The target was a nuclear transport factor 2 family protein from Arthrobacter, possibly a single domain of it.

Target sequence: MIALTEPAGCGNAPRQLVIRDLVLALAEVDGPRLRELLDEEVRWDLAGAGMIEGISQLTGRLSGQGDVAAIELASILTHGREGSADGVLAFRNGRRQAFCHVLRFASTVKTAKVTEMRSYLVDLPG

The site combined the target's N-terminal segment, M1 to N12, with strand residues A69 to A74 and their neighbors around V88, A90 and R96. The binder was a nanobody, numbered here sequentially along its chain.

Starting design: QVQLVESGGGLVQPGGSLRLSCAASGFTDDYNPMGWFRQDPGKEREFVAALSPLLGRTAYADSVKGRFTISRDNAKNTLYLQMNNPKPEDTAVYYCARGFRLLNGKPKDGDVYWGQGTQVTVSS

Initially, the binder's CDR1 rested on target alanines, CDR2 gathered around target E72, and CDR3 ran along the N-terminal segment. All structures and binding outcomes below came from a model, and none was measured. Each candidate was made from, and compared with, the best design so far, called the working design.

## Candidate 1: L103S

For predicted binding, L103S was strongly detrimental. The binder's L103, in CDR3, had packed against target L4, and with serine the model could not place the binder reliably. A small polar side chain probably offered too little hydrophobic surface here.

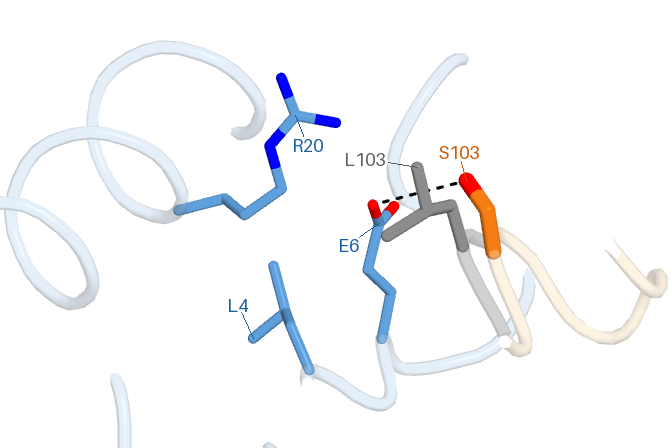
L103S near target L4, E6 and R20, with the old side chain gray, the new one orange and target residues blue. Dashes in these pictures mark polar contacts in a single prediction; the text counts only contacts that most of the models share.

## Candidate 2: S52M, L55K, R57N, L102A

These four swaps appeared to impair predicted binding severely. In CDR2, S52 had hydrogen-bonded to target E72, L55 had covered E72, A74 and V88, and R57 had leaned on A74. In CDR3, L102 had packed on target T5. No dependable pose remained, and no single swap could be blamed.

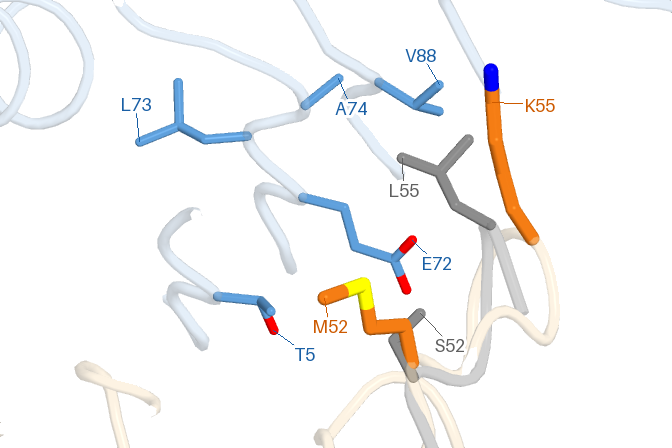
L55K and S52M near target T5, E72, A74 and V88.

## Candidate 3: S52G

With S52G, the binder was predicted to hold the target more firmly. Glycine gave up serine's hydrogen bond to target E72 and only grazed T5, while binder R101 lost its hold on the N-terminus. However, binder P53 now met T5, and L54 reached target A70 and I71. Removing the side chain may have let CDR2 settle closer. The swap was kept.

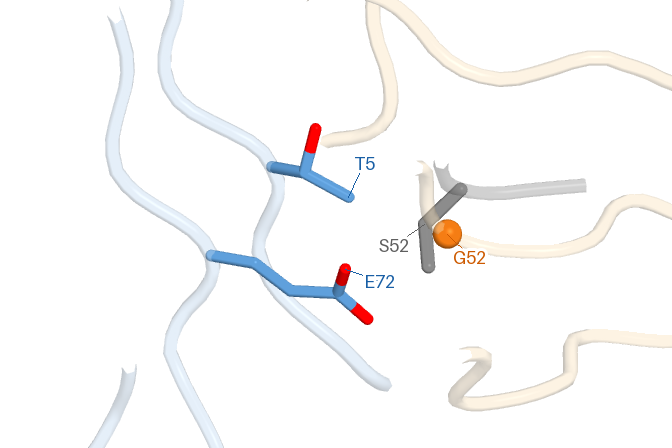
S52G near target T5 and E72.

## Candidate 4: N32A

In terms of modelled binding, N32A was detrimental. This CDR1 position only brushed target A3, before and after. Binder L54 lost target I71 while R101 regained I2 and L4, an exchange that did not clearly explain the decline.

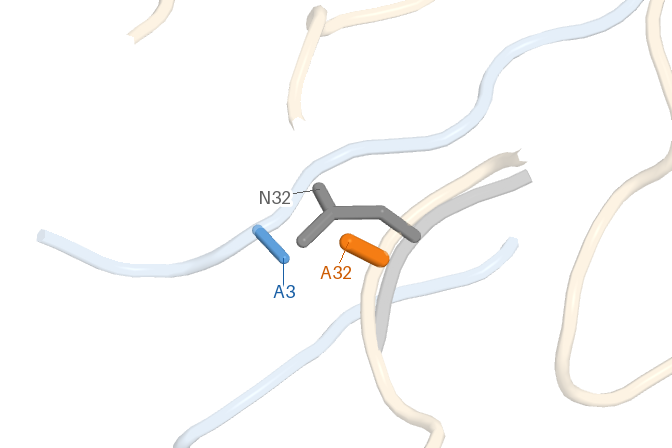
N32A near target A3.

## Candidate 5: L54Y, L55F, G56S, L102D

This set appeared to weaken predicted binding greatly. The binder's L54 and L55 had covered the target strands around E72 and V88, G56 had lain beside E72, and L102 had bonded to the E6 backbone. The candidate had no reliable pose. Aromatic rings may have crowded the strands, or aspartate may have been repelled by E6, but the effects were inseparable.

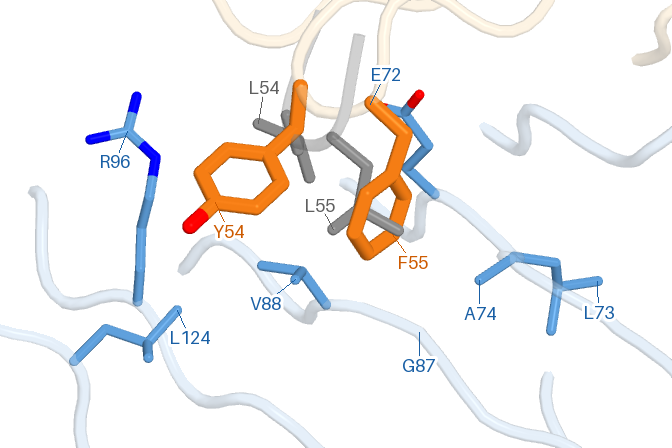
L54Y and L55F near target E72, A74, V88 and R96.

## Candidate 6: L55V

With L55V, the binder held the target more firmly in the model. Valine preserved the backbone hydrogen bond to target E72 and the packing on E72, A74 and V88, and added G87. Binder L103 also shifted from target L4 to E6. The shorter hydrophobic side chain seemed to suit this patch of mostly small residues, and V55 entered the working design.

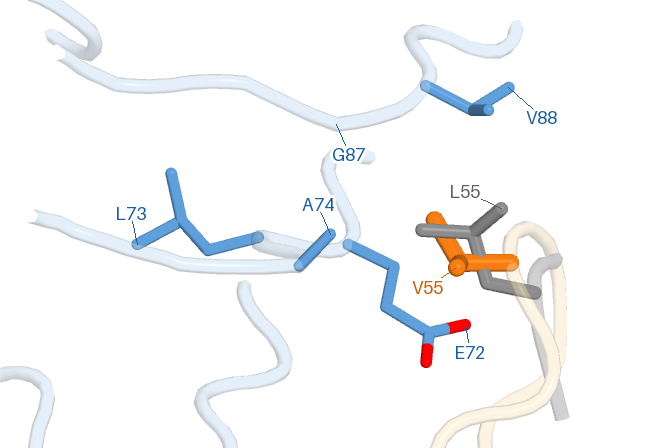
L55V near target E72, A74, G87 and V88.

## Candidate 7: D30Y, Y31Q, L54I, V55T

As far as predicted binding went, this combination was highly detrimental. In CDR1, D30Y removed a salt bridge to target R96, and Y31Q gave up packing on A69, A70 and A90. Binder I54 retained most of leucine's contacts, while T55 gained a hydrogen bond to target E72 but lost A74 and G87. Binder G56 and R57 also lost hydrogen bonds. The scattered losses pointed to no single cause.

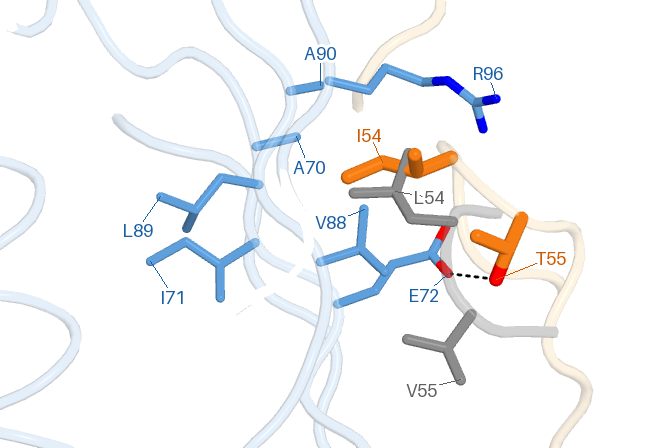
L54I and V55T near target A70, I71, E72, V88 and A90.

## Candidate 8: G52V

G52V appeared to impair modelled binding sharply. Valine packed on target T5, which glycine had only grazed, but binder P53 lost that contact, and L54 and V55 lost their backbone hydrogen bonds to target E72. A new salt bridge from binder R57 to E72 did not compensate. The added bulk probably displaced CDR2, consistent with glycine's advantage over serine.

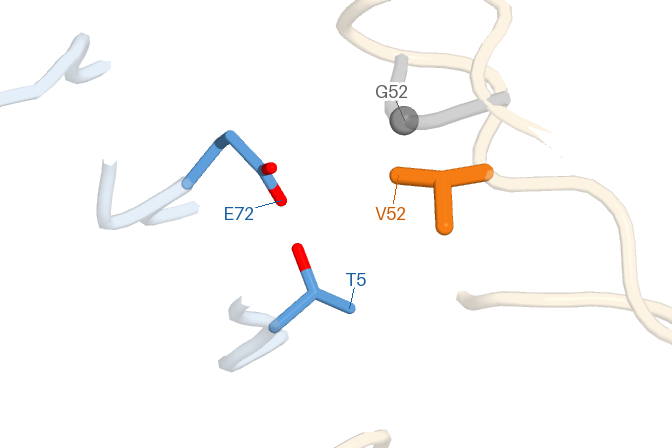
G52V near target T5 and E72.

## Candidate 9: N104E

With N104E, the binder was expected to hold the target far less firmly. In CDR3, N104 had hydrogen-bonded to target E6, N12 and the backbone of G9, C10 and G11. Glutamate made only glancing contact with G11. Longer, negatively charged and lacking the amide's hydrogen-bond donor, it seemed unable to sustain that network.

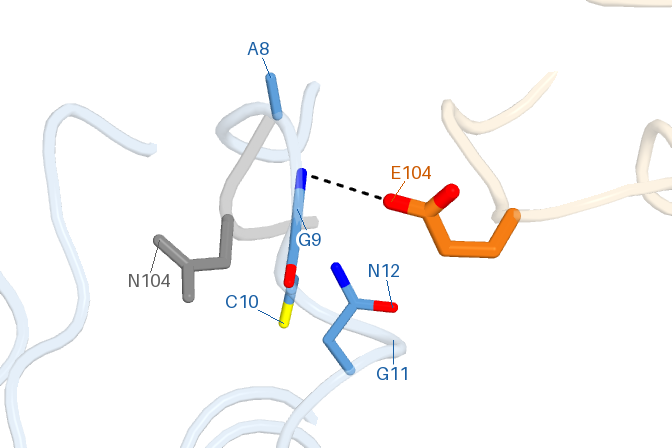
N104E near target A8 to N12, with the old binder laid onto the new pose.

## Candidate 10: R57T, L102M, L103I, D109G

For computed binding, these swaps together were beneficial. Binder T57 lost arginine's contacts with target A74, but stayed on P7 and added a side-chain hydrogen bond to E72. M102 kept the backbone bond to target E6 without packing on T5, and I103 only brushed L4 and E6. Position 109 made no lasting contact either way. The new E72 bond may have helped, though no swap was isolated. All four were carried forward.

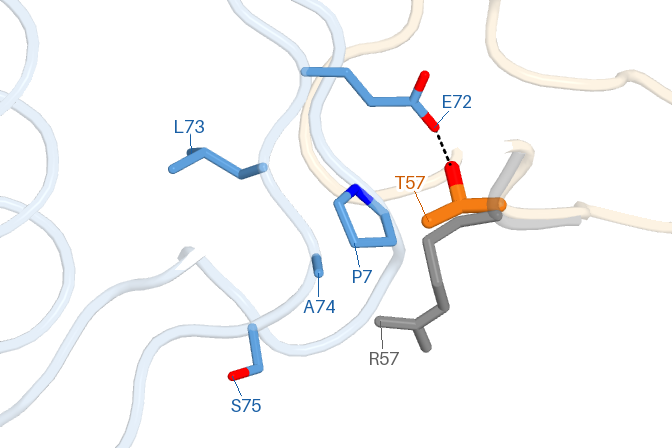
R57T near target P7, E72 and A74.

## Candidate 11: N104A

N104A appeared to impair predicted binding. Alanine retained a backbone hydrogen bond to target E6 but lost all the bonds to G9 through N12, and binder G105 switched from target E6 to P7. As with glutamate, the likely cost was the missing amide and the network it supported.

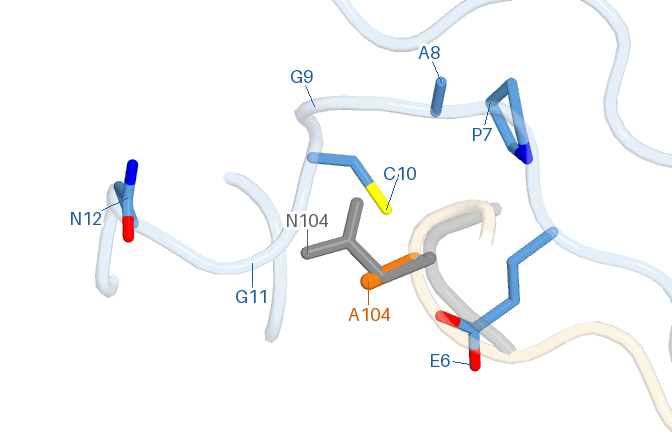
N104A near target E6 to N12.

## Candidate 12: G105M

With G105M, the binder held the target much less firmly in the model. Methionine packed on target A8, but the backbone bonds from binder positions 105 and 102 to target E6 disappeared. Binder R101 formed a salt bridge with E6 while also approaching the like-charged target R20. Glycine's small size or flexibility probably allowed the two backbones to pair.

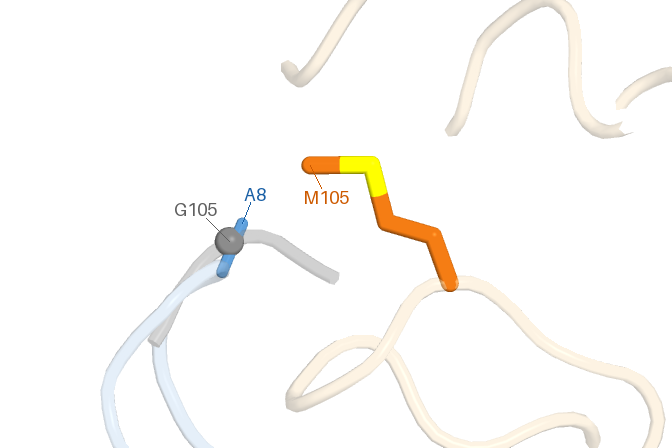
G105M near target A8, with the old binder laid onto the new pose.

## Candidate 13: M102K

M102K was strongly detrimental to predicted binding. Lysine lost methionine's backbone bond to target E6 and merely skimmed E6, P7 and G9 to G11. Binder N104 lost its E6 bonds too. Since leucine and methionine had both supported the pairing, the charged side chain may have pulled CDR3 out of position.

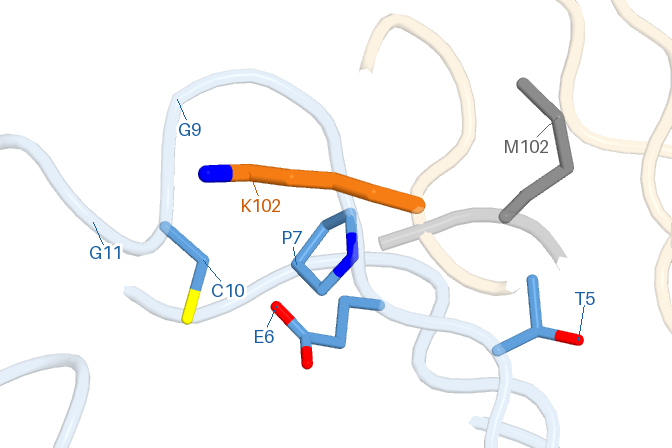
M102K near target T5, E6, P7 and G9 to G11.

## Candidate 14: P53R

P53R appeared to reduce modelled binding greatly. Arginine gained a backbone hydrogen bond to target E72, but both this position and binder P33 stopped packing on target T5. These modest changes explained the large drop only partly, and proline's rigidity may also have shaped CDR2.

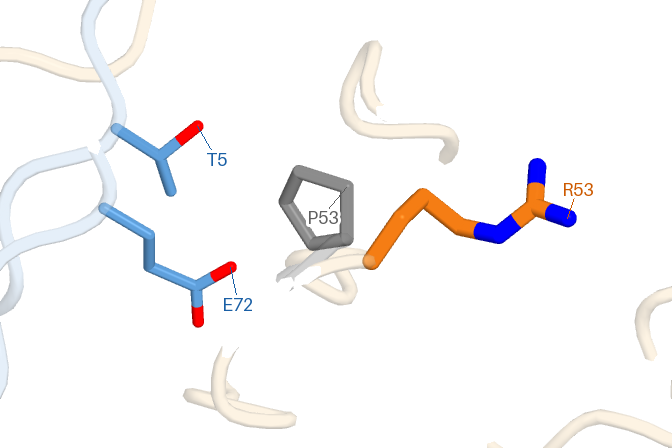
P53R near target T5 and E72.

## Candidate 15: Y31P, G52D, L54F, G56T

With these swaps, the binder was predicted to hold the target far less firmly. Binder Y31 and L54 had covered the surface around target A70 and A90, G52 had sat beside E72, and G56 had hydrogen-bonded to it. The model found no convincing pose. Aspartate beside E72 was one plausible liability among several.

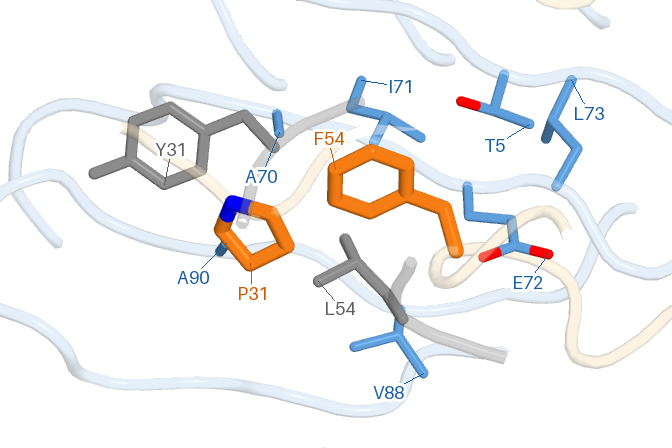
L54F and Y31P near target A70, I71, E72 and A90, with the variant laid onto the earlier design's pose.

## The final design

Candidate 10 was the best overall, carrying S52G, L55V, R57T, L102M, L103I and D109G. Its predicted binding was far better than the starting design's, and its interface was modelled with confidence.

Final design: QVQLVESGGGLVQPGGSLRLSCAASGFTDDYNPMGWFRQDPGKEREFVAALGPLVGTTAYADSVKGRFTISRDNAKNTLYLQMNNPKPEDTAVYYCARGFRMINGKPKGGDVYWGQGTQVTVSS

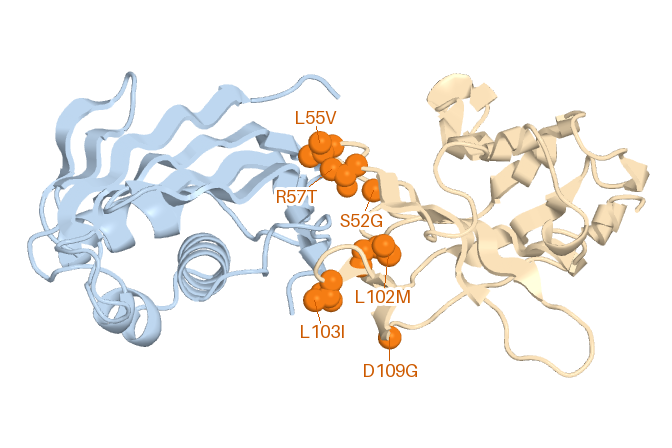
The whole final complex, with the target pale blue, the binder pale orange and side chains that differ from the start as orange spheres.

## What the predictions favored

The predictions favored a compact CDR2 whose backbone, from 54 to 57, hydrogen-bonded to target E72. Glycine at 52 seemed to leave room for this, proline at 53 rested on target T5, and valine at 55 suited A74, G87 and V88. Binder Y31 and L54 supplied hydrophobic cover around target A70 and A90, and T57 added a hydroxyl for E72, although these positions were changed only in groups.

In CDR3, the predictions favored backbone pairing with target E6 through binder 102, 104 and 105. That went with an uncharged, hydrophobic residue at 102, leucine or isoleucine at 103, asparagine at 104 to bond with target G9 through N12, and glycine at 105.

They disfavored bulk at binder 52 or 105, serine at 103, alanine at 32 or 104, and the charged residues tried at 53, 102 and 104. New packing or a new salt bridge did not make up for losing backbone hydrogen bonds to target E6 or E72.